The target is a helix-turn-helix transcriptional regulator from an unclassified Polynucleobacter.

Target sequence: MTIKSRNVTSEELQGYKRPKAVCAQYPISPASLWRKVKNGSFPKPVKLSEGITAFKILDLAEWEKDPLNYKAKP

Starting nanobody, numbered sequentially along the chain: QVQLVESGGGLVQAGDSLRLSCAASGLTFKILSMGWFRQAPGREREFVASILSLTDEAYGTDSVKGRFAISRDNAKNTMYLQMNSLKPEDTAVYYCAAHVLGRSGRVKKYWGQGTQVTVSS

In silico complex, binder last:
Amino acid sequence: MTIKSRNVTSEELQGYKRPKAVCAQYPISPASLWRKVKNGSFPKPVKLSEGITAFKILDLAEWEKDPLNYKAKP
Amino acid sequence: QVQLVESGGGLVQAGDSLRLSCAASGLTFKILSMGWFRQAPGREREFVASILSLTDEAYGTDSVKGRFAISRDNAKNTMYLQMNSLKPEDTAVYYCAAHVLGRSGRVKKYWGQGTQVTVSS
Repeated sequence: MTIKSRNVTSEELQGYKRPKAVCAQYPISPASLWRKVKNGSFPKPVKLSEGITAFKILDLAEWEKDPLNYKAKP
Repeated sequence: QVQLVESGGGLVQAGDSLRLSCAASGLTFKILSMGWFRQAPGREREFVASILSLTDEAYGTDSVKGRFAISRDNAKNTMYLQMNSLKPEDTAVYYCAAHVLGRSGRVKKYWGQGTQVTVSS
């Protein structure tokens, strides 16, 4: 277990955003969010624990730097 | 139509400071990021600094680290580049750029016309 993986309470404070917070931030529909994830034009989420999926804020920041050329990695 | 207009360029001496502004207008969309690029004659356009909407975090190229600062006034949709300790090698046309997110999730990139910065020794 790593100390940094304990970012599961507040998406912004813990370096993660849950999918609904991401949709509110940019505002885009959930359908648009998952379409972008599927086609690799948006960061892939990570599983923090069973039933909890979130986006790393660092990955979202990288996407914001150059969203037109962004290509998701594993 | 989104427009970016740079201002604040000019002729200064080495060691001086300048503050550039980039005002965005025609926005019906969210700005994801804004940044500064520069191009000296005969050279390729290079990245200078950017600021992100998510974290308000600024980042910049190594050659300007500690000398330039980027900030944003969201009420005015204006970004600023404070340039301190200017050097002759900072001489260039400085361009503002922005990534804008539309309601459909489509992103577009916009460029300003540029403002000249000339630093003499």

Every structure and outcome we discuss is computed, with the effect of each replacement inferred from a prediction rather than measured.

## Design 1: L52R+G105A

We begin with L52R+G105A, which ranks far lower than its parent, the starting nanobody. In the parent, L52 in CDR2 rests against target A61, E64 and K65, while the backbone of G105 in CDR3 hydrogen-bonds to target K36. Arginine may crowd the first site, or alanine may restrict the loop, but we have no reliable pose to check either idea.

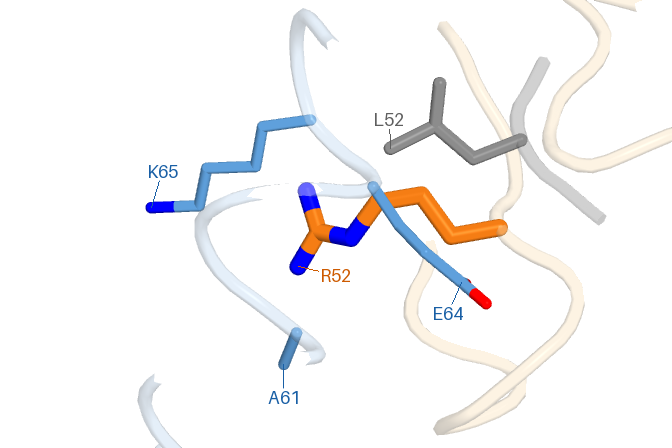
L52R beside target A61, E64 and K65, with the old side chain gray, the new one orange and target residues blue. Only one of the repeated predictions is pictured each time, with dashes for its possible hydrogen bonds; the description keeps to bonds found in a majority of the models.

## Design 2: Y59K+H99F

With Y59K+H99F, predicted affinity falls. The parent's Y59 lies against target K65, and its H99 against target P67 and L68. A lysine at 59 would put like charges together, and phenylalanine gives up histidine's polar character. Either could matter, though the variant's placement is uncertain.

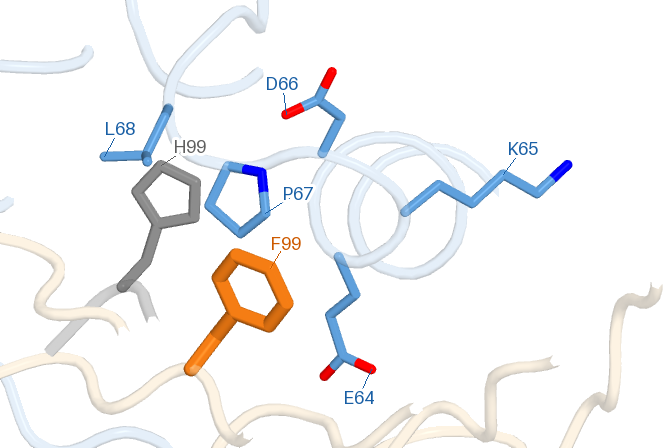
H99F near target E64, K65, D66, P67 and L68.

## Design 3: L54I+V107R

Next comes L54I+V107R, and the modelled interaction gets much weaker. Binder L54 normally nestles among target K17, Q25 and L60, its backbone bonded to E64, while binder V107 covers target P67 and L68. No dependable pose emerges. Isoleucine's branch near the backbone may fit poorly, as may a long, charged arginine on that nonpolar patch.

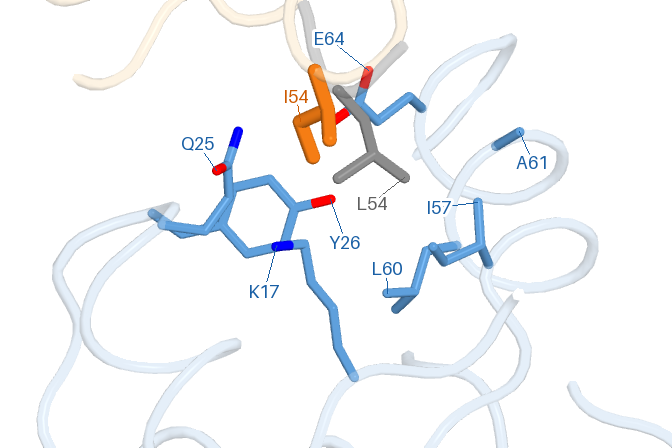
L54I laid onto the parent's pose, with target K17, Q25, L60 and E64 among its neighbours.

## Design 4: S33G+V107L

S33G+V107L is predicted to diminish binding. Glycine removes the hydroxyl with which S33, in CDR1, hydrogen-bonds to the backbone of target E64. Leucine keeps binder position 107 nonpolar but adds bulk beside target P67 and L68. The new contacts are unresolved, so we cannot say which costs more.

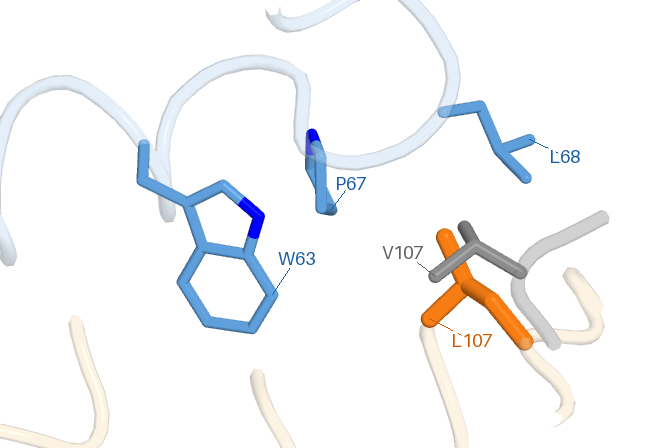
V107L beside target W63, P67 and L68.

## Design 5: L52V+V100T

With L52V+V100T, predicted affinity rises sharply, and this becomes the parent. V52 keeps target E64 and K65 but lets go of A61, while binder position 100 has no steady contact before or after.

The nanobody shifts: its L32 now reaches target E64, its L101 reaches target W63, and its S104 backbone bonds to target S32. Binder S53 loses its side-chain bond to target E64. A smaller residue at 52 may let the loops settle better, although T100 could contribute indirectly.

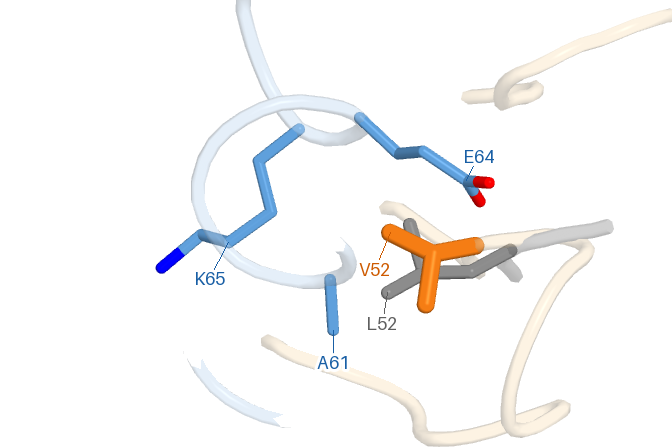
L52V with target A61, E64 and K65.

## Design 6: L54H+G102A

L54H+G102A ranks far below the new parent. H54 keeps leucine's contacts and adds hydrogen bonds to target K17, Y26 and E64. Binder position 102 only grazes the target in either form. These contacts don't explain the drop. Perhaps burying a polar ring costs more than its bonds repay, or the loop needs glycine's flexibility.

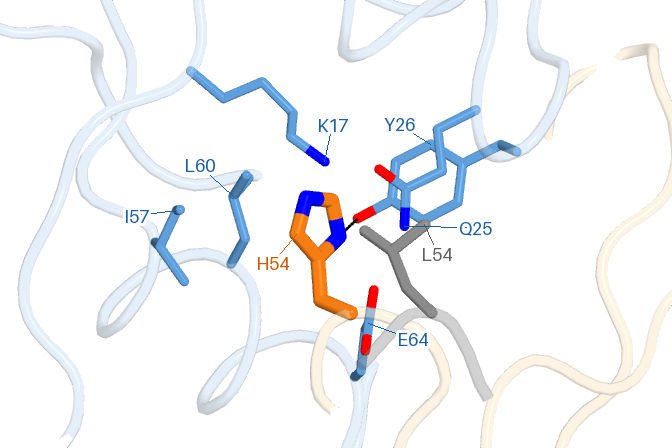
L54H among target K17, Q25, Y26, I57, L60 and E64, with the parent laid onto the new pose.

## Design 7: V52L+V107E

Now take V52L+V107E: predicted affinity falls steeply. Leucine restores the earlier bulk beside target E64 and K65, and glutamate brings a charge to where valine covered target P67 and L68. Both could disturb a close fit, but the prediction leaves the new arrangement in doubt.

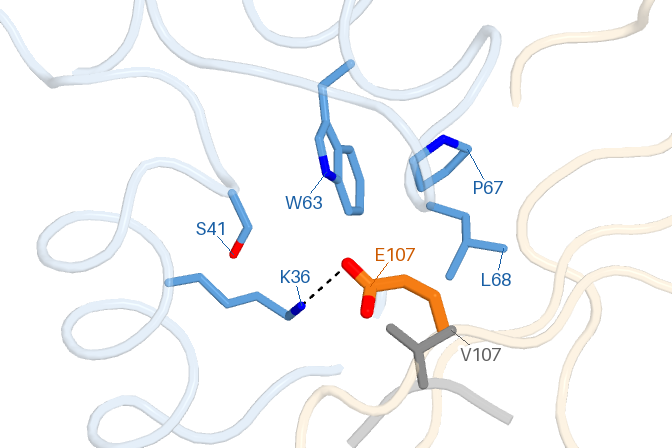
V107E near target K36, S41, W63, P67 and L68.

## Design 8: V52H+K109L

The modelled interaction also gets much weaker with V52H+K109L. The parent's V52 sits against target E64 and K65, whereas its K109 only brushes target L68. That makes the larger ring at 52 a natural suspect, though we lack a trustworthy pose, and losing lysine's charge may matter too.

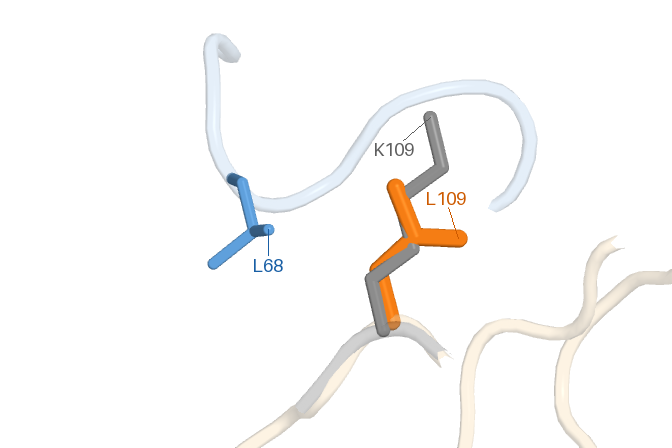
K109L laid onto the parent's pose beside target L68.

## Design 9: L101D+S104N

L101D+S104N is predicted to diminish binding greatly. In the parent's CDR3, L101 occupies a hydrophobic patch formed by target Y26, I28 and W63, and the S104 backbone bonds to target S32. The variant cannot be placed with confidence. A short, charged aspartate seems poorly suited to that patch, where it would shed water for little return.

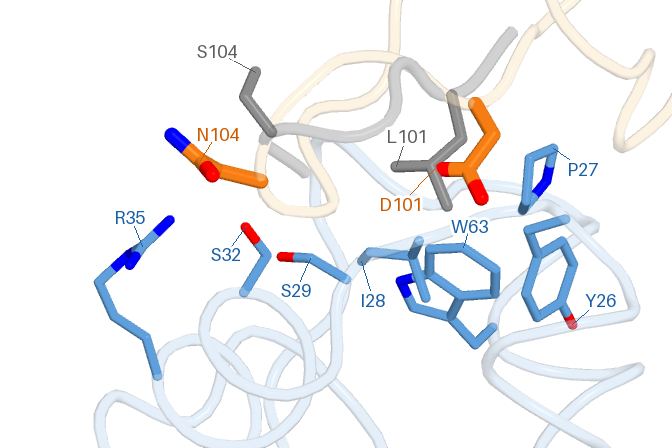
L101D+S104N laid onto the parent's pose, near target Y26, I28, S32, R35 and W63.

## Design 10: V52L+G102S

V52L+G102S ranks lower than the parent. The nanobody moves, and L52 meets target L13 and A61 instead of E64 and K65, while S102 still only skims target P27 and I28. New contacts appear, including binder F47 on target K65, but binder K30, L32 and L54 lose target Y26, E64 and I57, respectively. Leucine's extra length may be displacing the loops.

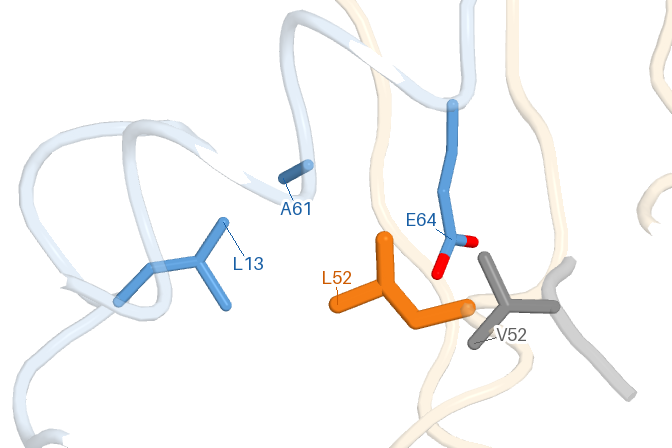
V52L with target L13, A61 and E64, the parent laid onto the new pose.

## Design 11: K30N+S104N

K30N+S104N is predicted to boost binding, and we carry both replacements forward. In CDR1, N30 gives up lysine's bond to the backbone of target Q25 and most of its contact with Y26. Meanwhile, the N104 backbone bonds to target R35 as well as S32, binder F29 meets target P27, and binder R103 gains a backbone bond to target S29. The benefit may come from better loop positioning, but we cannot assign it to either replacement alone.

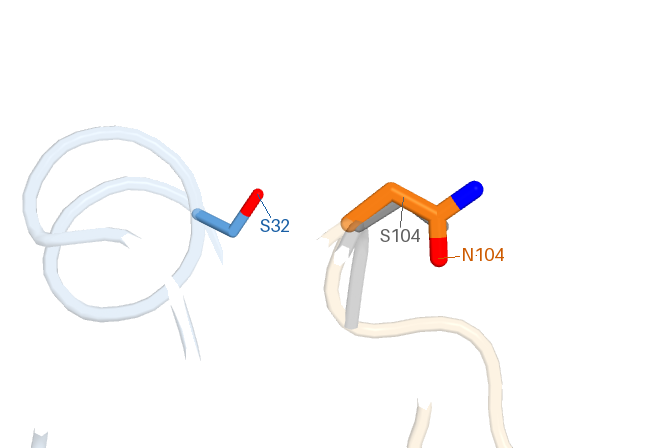
S104N beside target S32.

## Design 12: S33Q+G105D

On this new parent, S33Q+G105D makes the modelled interaction far weaker. Two small binder residues grow: S33, which bonds to the backbone of target E64, and G105, whose backbone bonds to target K36. No clear binding arrangement is found. Plausibly, both bonds need a close approach that larger side chains obstruct.

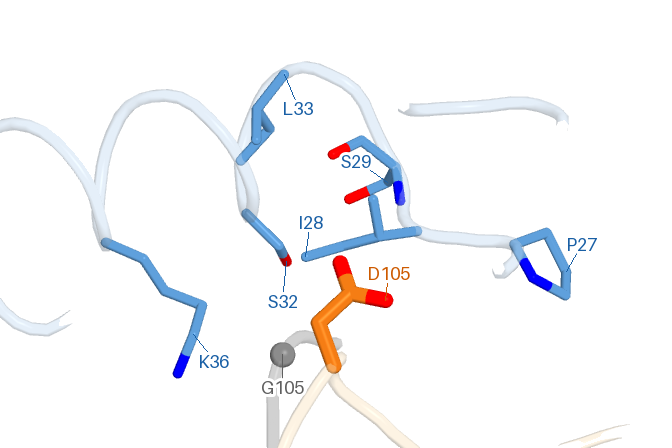
G105D laid onto the parent's pose, near target S29, S32, L33 and K36.

## Design 13: V52S+G102L

Predicted affinity falls a long way with V52S+G102L. S52 trades packing against target E64 and K65 for a hydrogen bond to E64, and L102 hardly engages the target. As the pose changes, binder F29 leaves target P27, H99 leaves target L68, and L54 loses its backbone bond to target E64. Small size alone may not suffice at 52, though losing G102 could also be responsible.

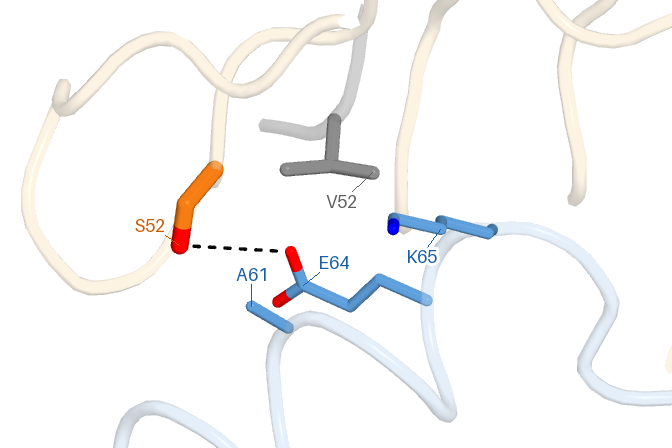
V52S with target A61, E64 and K65.

## Design 14: L32W+N104S

L32W+N104S ranks much lower. Tryptophan touches the same target residues as leucine, Y26, W63, E64 and P67, but the nanobody repositions, perhaps to make room. Despite gains elsewhere, binder S33 and V52 lose their hold on target E64, and binder F29 leaves target P27. With serine back at 104, the backbone bond to target R35 also disappears.

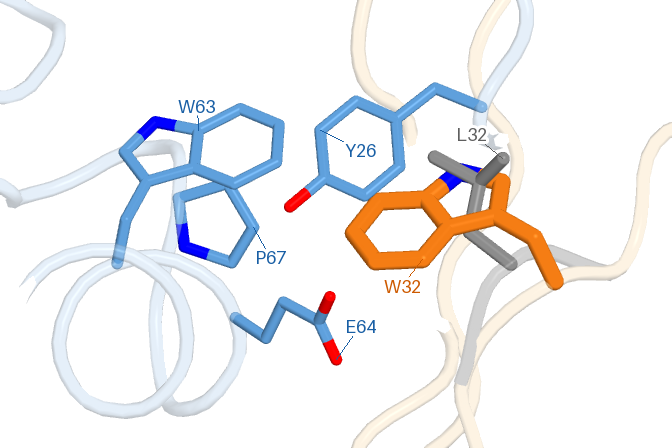
L32W among target Y26, W63, E64 and P67, with the parent laid onto the new pose.

## Design 15: L32F+Y59E

With L32F+Y59E, the modelled interaction gets weaker. F32 retains leucine's partners, and E59 forms a salt bridge with target K65. Yet the pose moves, and binder H99 loses target L68. The aromatic ring may fit less well than leucine, and a surface salt bridge often earns little because water competes for both charges.

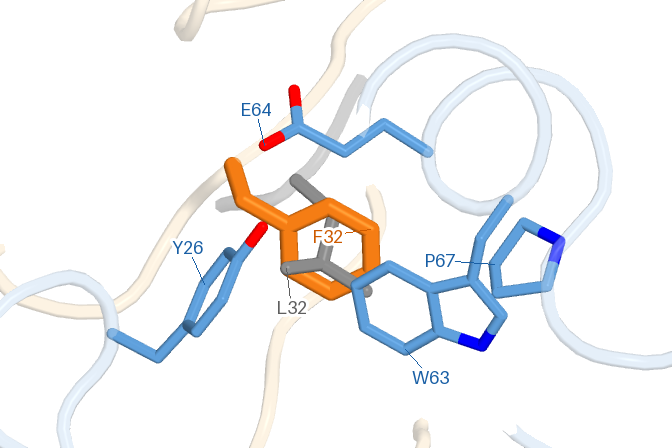
L32F against target Y26, W63, E64 and P67.

## Design 16: S33H+L54Y

S33H+L54Y is predicted to diminish binding severely. Histidine replaces the small serine bonded to the backbone of target E64, and tyrosine must fit where leucine lay among target K17, Q25, I57 and L60. Crowding is a reasonable guess, although the modelled complex is too uncertain to show it.

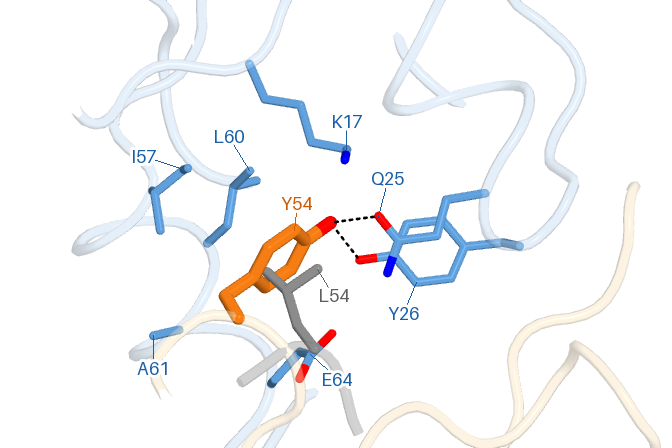
L54Y near target K17, Q25, I57, L60 and E64.

## Design 17: Y59F+L101I

Y59F+L101I leaves predicted affinity about the same, so we keep the parent. F59 still lies against target K65, suggesting that tyrosine's hydroxyl is dispensable. I101 holds target Y26 and W63 but loses I28. Both replacements roughly preserve size and hydrophobic surface, which may be why the pair is tolerated.

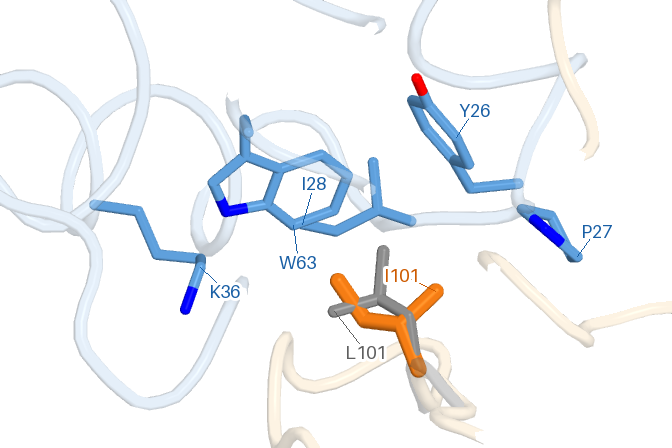
L101I with target Y26, P27, I28, K36 and W63.

## Design 18: N104T+V107E

N104T+V107E ranks lower. T104 preserves the backbone bonds to target S32 and R35, and E107 adds a salt bridge to target K36 while staying on P67 and L68. However, binder H99 loses target L68, and binder R103 loses a backbone bond to target S29. The new charge pair apparently fails to offset these changes along CDR3.

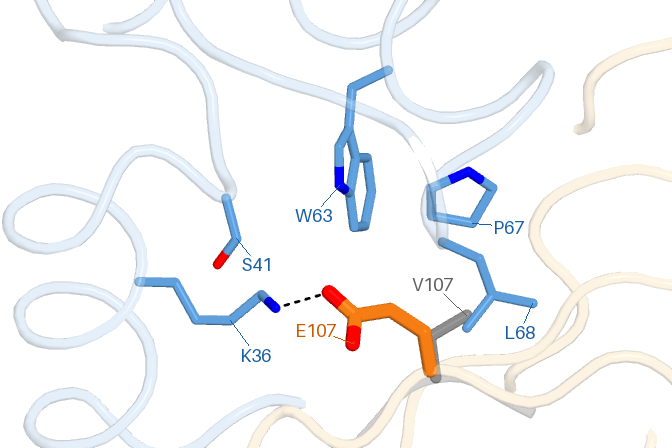
V107E beside target K36, S41, W63, P67 and L68.

## Design 19: Y59L+L101V

With Y59L+L101V, predicted affinity falls sharply. L59 still meets target K65, and V101 keeps target Y26 and W63 but not I28. Binder T55 gains target L13, while binder L54 loses target Q25. Contacts at the replaced positions match those of Y59F+L101I, so they don't explain the gap. Smaller side chains may simply cover the same partners less fully.

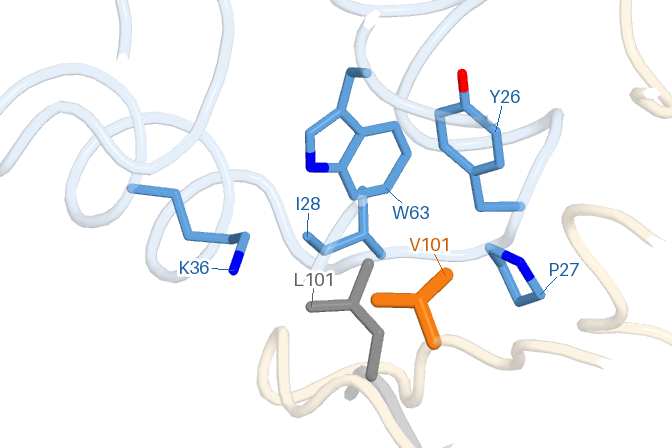
L101V with target Y26, P27, I28, K36 and W63.

## What the predictions favor

The best design overall is design 11, which carries K30N+L52V+V100T+S104N and ranks far higher than the start, with a confidently predicted interface.

Final sequence: QVQLVESGGGLVQAGDSLRLSCAASGLTFNILSMGWFRQAPGREREFVASIVSLTDEAYGTDSVKGRFAISRDNAKNTMYLQMNSLKPEDTAVYYCAAHTLGRNGRVKKYWGQGTQVTVSS

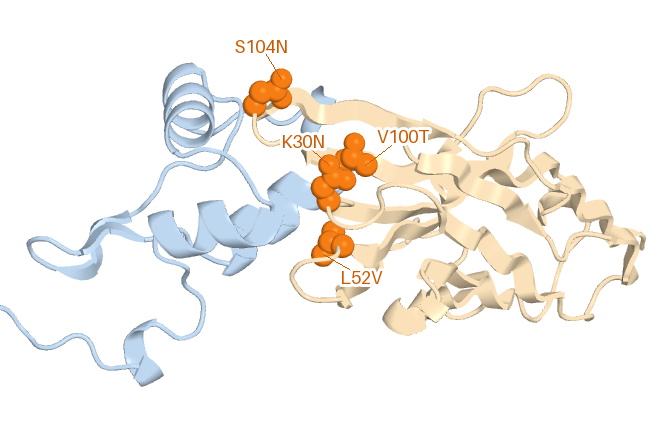
The whole final complex, with the target pale blue, the binder pale orange and side chains that differ from the start as orange spheres.

So what does this target want? Replacements always come in pairs here, so preferences at single positions remain inferences. The predictions favor medium-sized aliphatic side chains on the binder: L32 against target Y26, W63 and P67, L54 among target K17, Q25, I57 and L60, and leucine or isoleucine at 101 against target Y26 and W63. They favor compact valine at 52, an aromatic ring at 59 over target K65, and H99 and V107 over target P67 and L68.

Around this packing, they favor preserving hydrogen bonds. Binder S33 and the backbone at 53 and 54 hold target E64, while the backbone from 103 to 105 holds target S29, S32, R35 and K36. That argues for keeping S33 small, retaining glycine at 102 and 105, and pairing N104 with N30.

The things to avoid in the binder are extra bulk at 32, 33, 52 and 54, charge at 101 or 107, and shrinking 59 and 101 together. An added hydrogen bond or salt bridge is no assurance of higher predicted affinity, and the predictions favor side chains that let all three loops fit at once.